# Designing a nanobody against a plasmid stabilization protein

The target is a plasmid stabilization protein from Actinomycetes, possibly one domain of it: MSDWTWEYLPDAENVVGGLDPQIKHDVERLAQRLADAAAVKYLGDPPIHESGVSRLLDHAEGRLIVWYQEHRRLTTVLIIRVQHWPESDAP

The starting nanobody, numbered sequentially along its chain, is: EVQLVESGGGVVQPGGSLRLSCVASRIDFSILYMAWYRQTPGNQRDWLATISNKGRTAYADSVKGRFTVSRDNAKNTVYLQMNSLRPEDTALYYCRDDIFGYWGQGTLVTVSS

In silico complex, binder last:
């Protein structure tokens, strides 16, 4: 099991509360993959003089964009914002 | 403009205690991950402790068991309780917002006999 977890920041209602349940599930699957990736990417503690917190990152996958941060001191991927592009594009 | 303001620094004898406070304004404190650092002359700021928006904590090995970070979201404040202080704890102490990267200006702690 990965030592890394993920959380919505501040919470699910603020980040994905207006999204279709299937899109929410897609976000949560992606968040888990980002946490698993961070667990491999970061081995050991960050140097004492560094924050251990990434800049705001984004990941685009299909019609979904997720903005997140990697917090090494607490081994947590923070899901901060989600944008979903609807499929219906007539022309 | 966002402000983080530390207070509670002072002069204390070895073995003594101090509690530092950091008050945040013009920012939604409830969503923040907050951290404490310290700096001695000629050196970089060293990480001491972190507290999540929900109260999970982590500590640098050098302060585990002596320092405790806590927060009071109603007061937009993060605290650092420092016990069993040693001369090597003498430093300028800063709070930091880990989400947006804001720093306070620091509060000085001097531990001397």
């Amino acid at each position: 099991m990965s030592d890394w977890t993920w959380e919505y920041l501040p919470d699910a209602e603020n980040v994905v509360g207006g999204l279709d349940p299937q899109i929410k599930h897609d976000v949560e699957r992606l968040a888990q993959r980002l946490a698993d990736a961070a667990a491999v990417k970061y081995l050991g503690d960050p140097p004492i003089h560094e924050s251990g917190v990434s800049r705001l990152l984004d990941h685009a996958e299909g019609r979904l964009i997720v903005w997140y941060q990697e917090h090494r001191r607490l081994t947590t991927v923070l899901i901060i914002r989600v944008q979903h592009w609807p499929e219906s594009d007539a022309p | 403009e966002v402000q983080l303001v530390e207070s509670g620094g002072g002069v204390v004898q070895p073995g003594g205690s101090l509690r530092l406070s950091c008050v945040a304004s013009r920012i939604d404190f409830s969503i923040l991950y907050m951290a404490w650092y310290r700096q001695t002359p000629g050196n970089q700021r060293d990480w001491l402790a972190t507290i999540s928006n929900k109260g999970r904590t982590a500590y640098a090995d050098s302060v585990k068991g002596r320092f405790t970070v806590s927060r009071d979201n109603a007061k937009n404040t993060v605290y650092l309780q420092m016990n069993s202080l040693r001369p090597e704890d003498t430093a300028l102490y800063y709070c930091r917002d880990d989400i947006f990267g804001y720093w306070g200006q620091g509060t000085l702690v001097t531990v001397s006999s």

All structures and binding effects described here are predicted by computer rather than measured in a laboratory.

## Design 1

The nanobody changes from A to V at position 58 in CDR2 and I to L at 99 in CDR3. The predicted change in binding is a large decrease. V58 lies more closely against target R73 and L74, and L99 still meets target L9. These contacts do not explain the loss, and the starting nanobody remains the parent sequence.

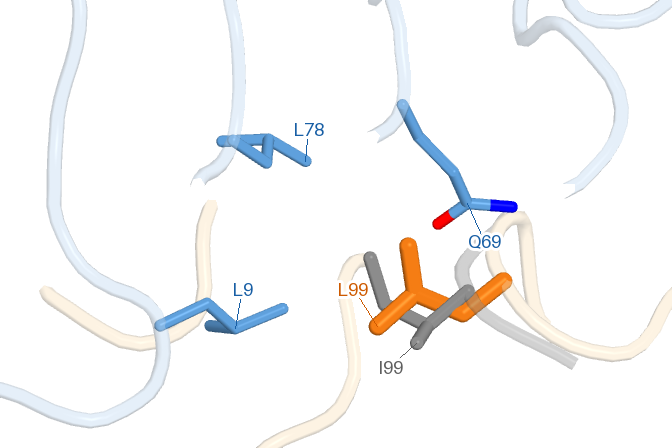
I to L at 99 near target L9, Q69 and L78, with the old side chain gray, the new one orange and target residues blue. Only one of the repeated predictions is pictured each time, with dashes for its possible hydrogen bonds; the text counts only contacts that most of the models share.

## Design 2

Both replacements lie in CDR1: I to L at position 31 and Y to M at 33. The model suggests a much worse binder. L31 still touches target P10, but M33 loses tyrosine's hydrogen bond to target E7 and its contact with L74. Framework contacts with target I48 and H49 also disappear. A flexible methionine may fill this site less well than a flat ring.

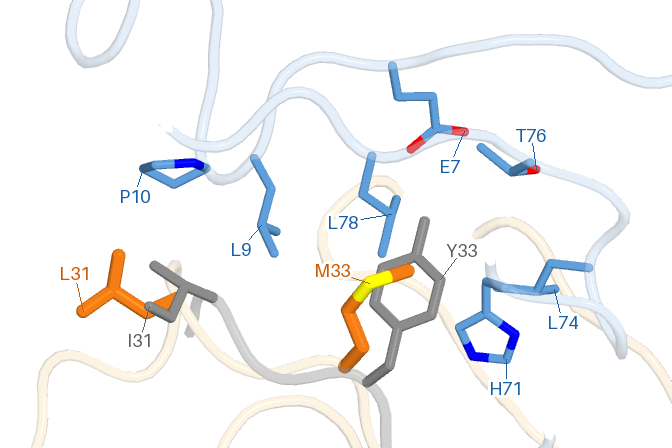
Y to M at 33 and I to L at 31, with target E7, P10, H71 and L74.

## Design 3

This design changes T to E at position 50, R to G at 56, A to T at 58 and D to W at 98. Predicted binding worsens sharply, and no reliable complex emerges. In the parent sequence, T50 rests on target L74, R56 forms a salt bridge with target E7, and D98 hydrogen-bonds to target H71. Disturbing all three may be too much.

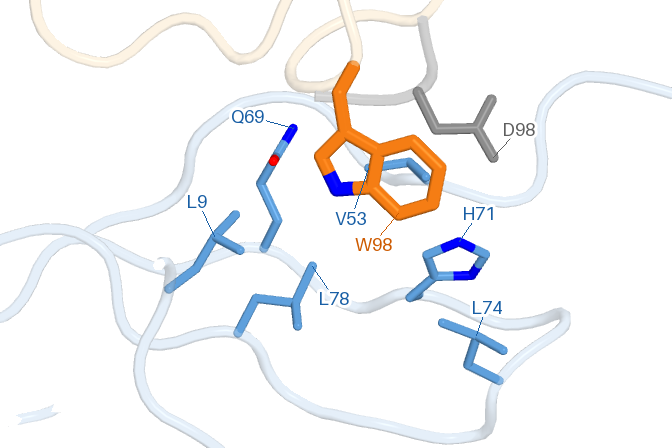
D to W at 98, with target V53, Q69 and H71.

## Design 4

The replacements are Y to F at position 33, K to N at 54, R to N at 56 and D to E at 98. The computed change in binding is negligible. F33 keeps the ring contacts with target H71, L74 and L78. Hydrogen bonds from positions 33, 56 and 98 vanish along with the salt bridge, so they appear dispensable in this combination. The parent sequence stays.

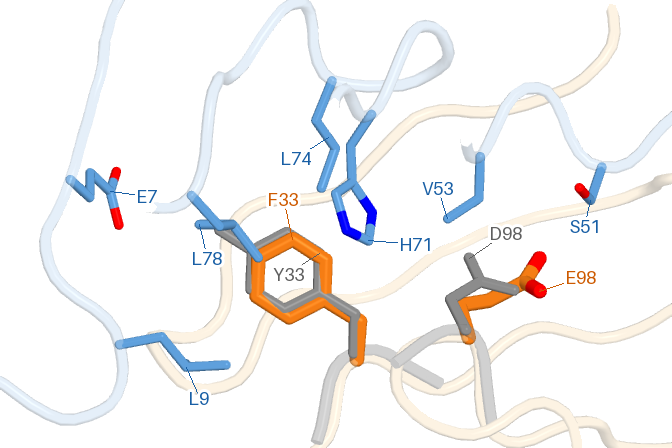
Y to F at 33 and D to E at 98, with target E7, V53, H71 and L78.

## Design 5

Here Y becomes W at position 33, K becomes T at 54, T becomes A at 57 and D becomes M at 98. The prediction is a better binder, which becomes the parent sequence.

W33 gives up the hydrogen bond to target E7 but spans H71, L74, T76 and L78, a largely nonpolar patch that plausibly suits its broader ring. M98 loses the bond to target H71 and lies against S51 and V53, while positions 54 and 57 make little contact. Nanobody N53 now reaches target L9 and the P10 backbone, and nanobody A58 meets target L74, although framework contacts with I48 and H49 are lost. No single replacement can be credited.

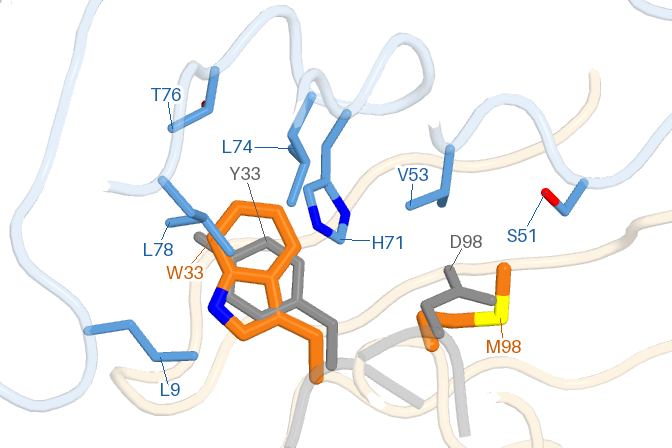
Y to W at 33 and D to M at 98, with target S51, V53, H71, L74, T76 and L78.

## Design 6

W changes to T at position 33, and M to F at 98. Modelled binding worsens greatly, with no dependable placement on the target. Threonine is probably too small to cover tryptophan's patch, and a rigid phenylalanine may fit poorly beside target S51 and V53.

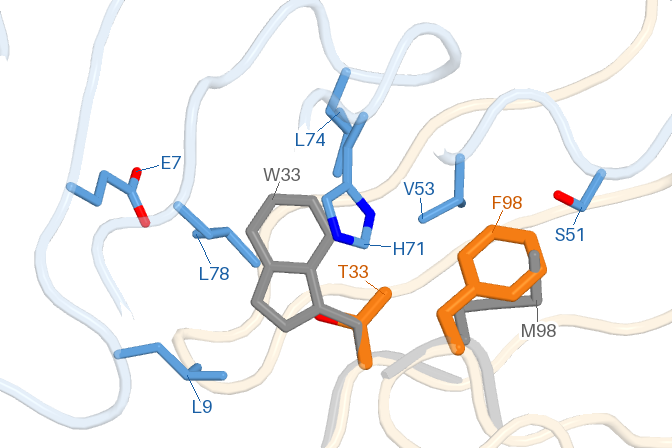
W to T at 33 and M to F at 98, overlaid on the parent complex near target V53, H71 and L74.

## Design 7

W returns to Y at position 33, and N becomes F at 53. The expected change in binding is a steep decrease, and the complex is uncertain. Tyrosine is accommodated in the starting nanobody, so suspicion falls partly on F53, whose side chain cannot hydrogen-bond to the target's P10 backbone as asparagine does.

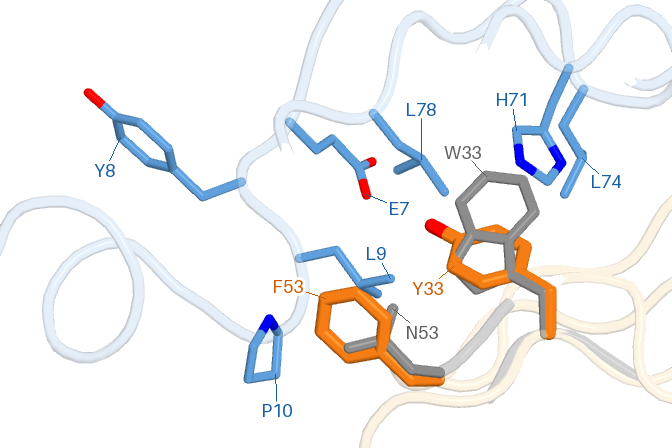
W to Y at 33 and N to F at 53, overlaid on the parent complex near target L9, P10 and H71.

## Design 8

This design changes I to M at position 31, W to L at 33, A to E at 57 and A to W at 58. It is probably a far worse binder, according to a model that cannot place it reliably. Leucine offers less surface than W33, and tryptophan may crowd target L74 where A58 fits.

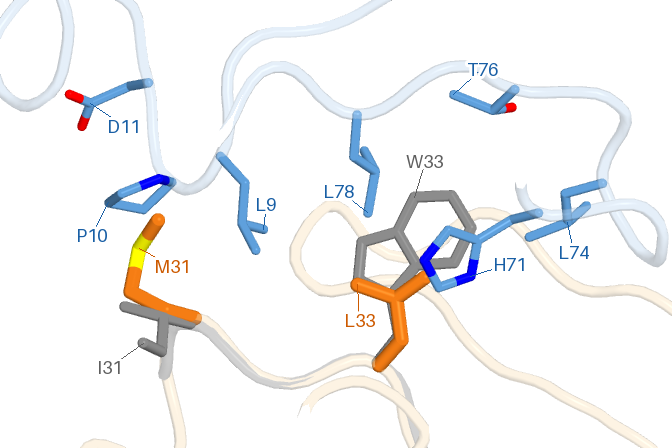
W to L at 33 and I to M at 31, overlaid on the parent complex near target P10, H71 and L78.

## Design 9

The replacements are I to F at position 31, W to H at 33, A to V at 58 and R to L at 96. Predicted binding worsens markedly. F31 keeps target P10 and V58 adds target R73, but H33 loses L74 and T76, and the nanobody shifts. The smaller, more polar ring may anchor it less well.

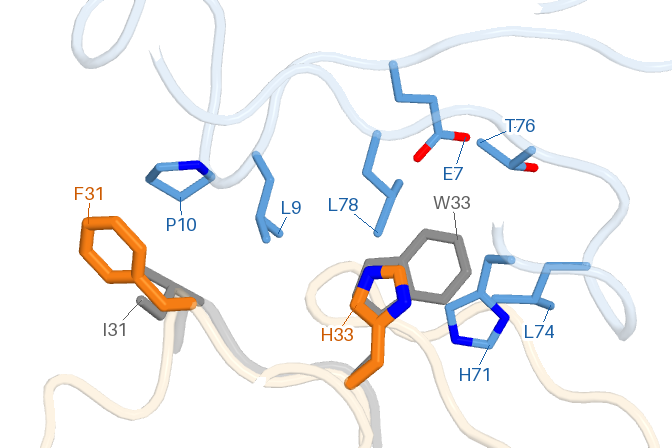
W to H at 33 and I to F at 31, with target P10, H71, L74 and T76.

## Design 10

R becomes N at position 56, and A becomes G at 58. The computed effect on binding is a large decrease, with no trustworthy complex. The replacements remove the arginine that bonds to target E7 and T76 and the methyl group that meets L74. Since design 4 tolerates N56, the glycine or the changed surroundings may be responsible.

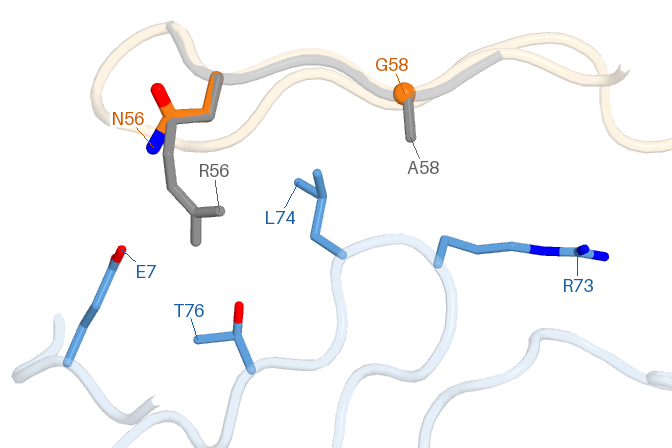
R to N at 56 and A to G at 58, overlaid on the parent complex near target E7, L74 and T76.

## Design 11

Here I becomes L at position 31, W becomes F at 33, G becomes D at 55 and M becomes D at 98. The model indicates a much poorer binder. D98 regains its hydrogen bond to target H71, and nanobody Y37 bonds to the target backbone at E50 and S51. However, F33 exchanges target T76 for L9, A58 leaves target L74, and I99 loses a backbone hydrogen bond to target Q69. The new bonds apparently do not compensate.

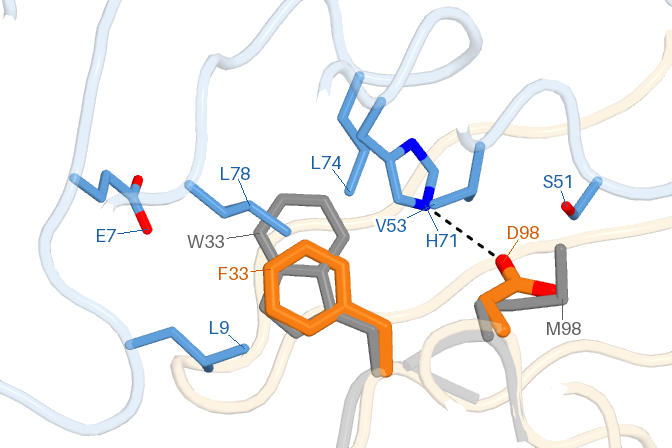
W to F at 33 and M to D at 98, with target L9, V53, H71 and L74.

## Design 12

S changes to T at position 52, and M to E at 98. Predicted binding improves, and this design becomes the parent sequence.

Serine only grazes target L74, whereas threonine, with its extra methyl group, sits against it, joined by nanobody T50. E98 keeps target V53 and leaves S51, which framework Y37 now touches. Nanobody Q44 regains target H49, while N53 loses target L9. Closer enclosure of the greasy L74 side chain is a plausible explanation, though either replacement could contribute.

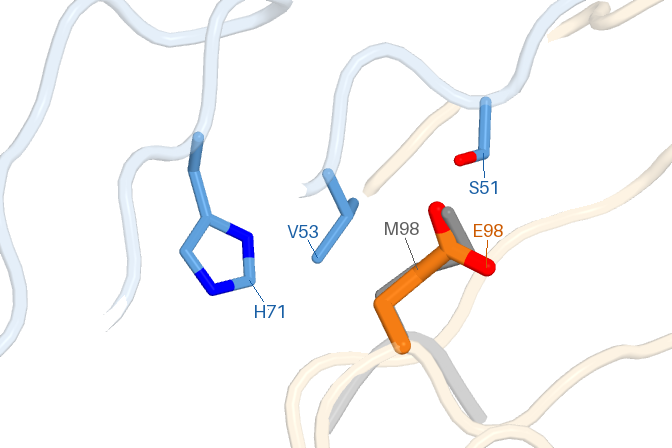
M to E at 98, with target S51, V53 and H71.

## Design 13

I becomes S at position 31, and I becomes F at 99. The predicted change in binding is a sharp decrease, and no convincing complex forms. Serine offers little nonpolar surface to target P10, and phenylalanine may be the wrong shape for the site beside target L9.

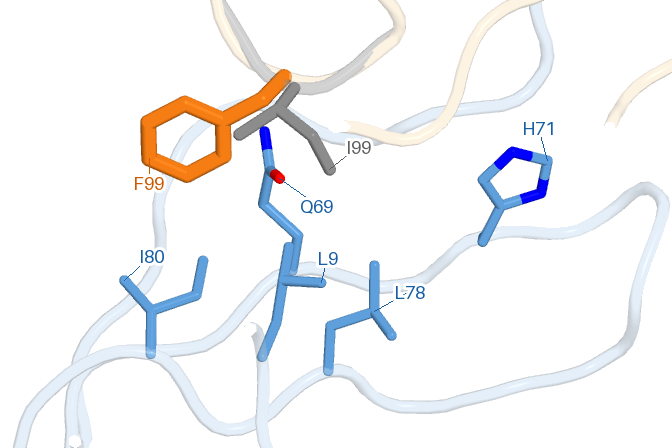
I to F at 99, with target L9, Q69 and L78.

## Design 14

The replacements are W to I at position 33, A to I at 57, R to I at 96 and I to S at 99. The computed result is a much weaker binder of uncertain position. Shrinking both W33 and I99 probably uncovers the target's nonpolar surface around L9 and L78.

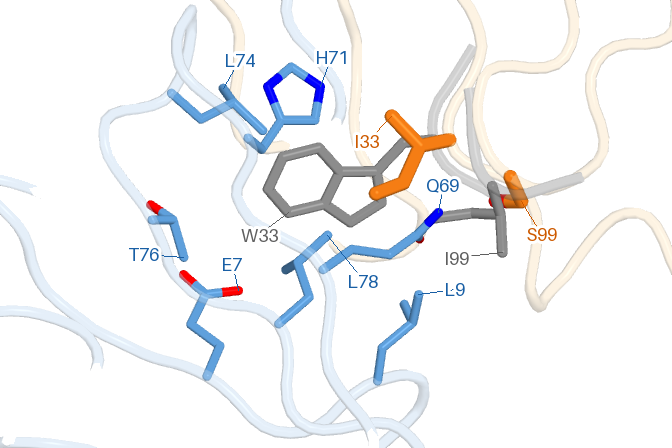
W to I at 33 and I to S at 99, with target L9, H71 and L78.

## Design 15

W becomes F at position 33, and N becomes I at 53. Modelled binding worsens substantially. F33 misses target T76, and nanobody T50 leaves target L74. I53 touches target L9 but loses the hydrogen bond to the P10 backbone, suggesting that a nonpolar contact is a poor substitute here.

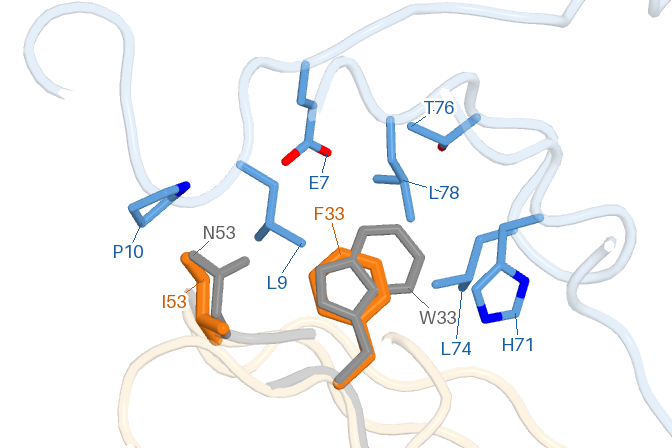
W to F at 33 and N to I at 53, with target L9, P10 and T76.

## Design 16

This design changes T to V at position 50, N to I at 53, R to K at 56 and I to Y at 99. The expected effect on binding is a large decrease. All four new side chains touch the target, but the links to its P10 backbone, E7 and Q69 are gone. Even lysine, though positive, does not keep the salt bridge. These combined polar losses may explain the result.

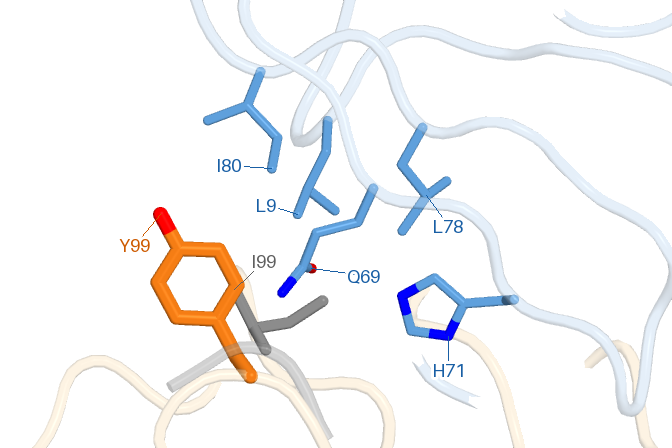
I to Y at 99, with target L9, Q69 and L78.

## Design 17

I becomes L at position 31, and R becomes N at 96. This is probably a far poorer binder, by prediction. L31 retains target P10, and the R96 it accompanies in the parent sequence only brushes target S51, a contact N96 lacks. Nanobody Y37 leaves S51, while E98 gains a hydrogen bond to target H71. Such small changes do not explain the drop.

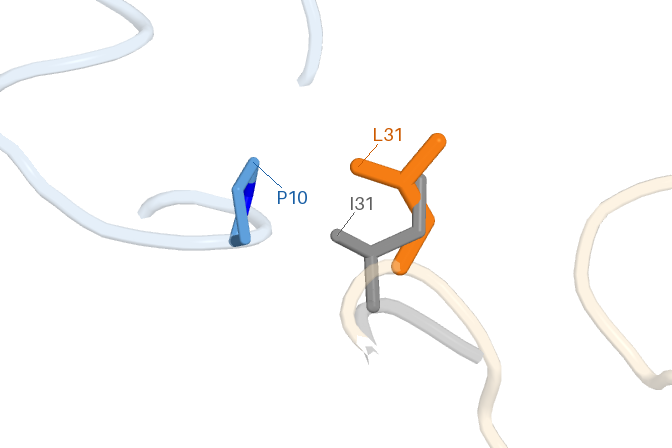
I to L at 31, with target P10.

## Design 18

R changes to L at position 96, and I to L at 99. Predicted binding worsens considerably. L99 keeps target L9 but loses the backbone bond to Q69, and nanobody Y37 again leaves target S51, despite new contacts between E98 and target H71. R96 may support the CDR3 loop indirectly, although it is never replaced alone.

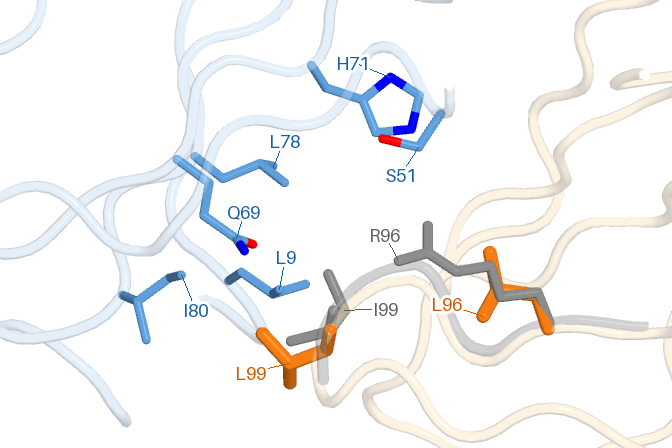
I to L at 99 and R to L at 96, with target L9, S51 and Q69.

## What the predictions favor

Design 12 is the best overall, with a confidently modelled interface and better predicted binding than the start. It carries Y to W at position 33, S to T at 52, K to T at 54, T to A at 57 and D to E at 98.

Its sequence is: EVQLVESGGGVVQPGGSLRLSCVASRIDFSILWMAWYRQTPGNQRDWLATITNTGRAAYADSVKGRFTVSRDNAKNTVYLQMNSLRPEDTALYYCRDEIFGYWGQGTLVTVSS

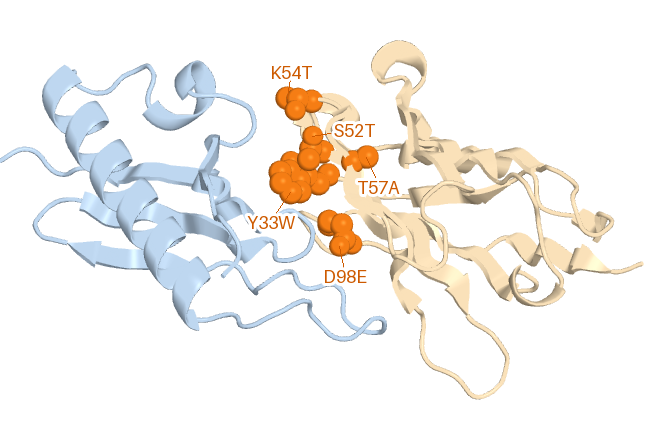
The final complex, with the target pale blue, the nanobody pale orange and side chains that differ from the start as orange spheres.

The predictions favor a broad aromatic side chain at nanobody position 33, with tryptophan covering target H71, L74, T76 and L78. Compact T50, T52 and A58 surround target L74, and isoleucines at 31 and 99 meet target P10 and L9. Framework Y37, Q44, D46 and W47 extend the interface over target I48, H49, S51 and R73.

The favored polar links join nanobody N53 to the target's P10 backbone, R56 to target E7, and the backbones of I99 and W47 to target Q69 and I48. Position 98, beside target V53, accepts glutamate, methionine or aspartate.

The predictions argue against nonaromatic residues at 33, large nonpolar groups at 53, aromatic rings at 98, and replacing I31, A58, R96 or I99, even conservatively. Because every design combines replacements, these preferences remain inferences.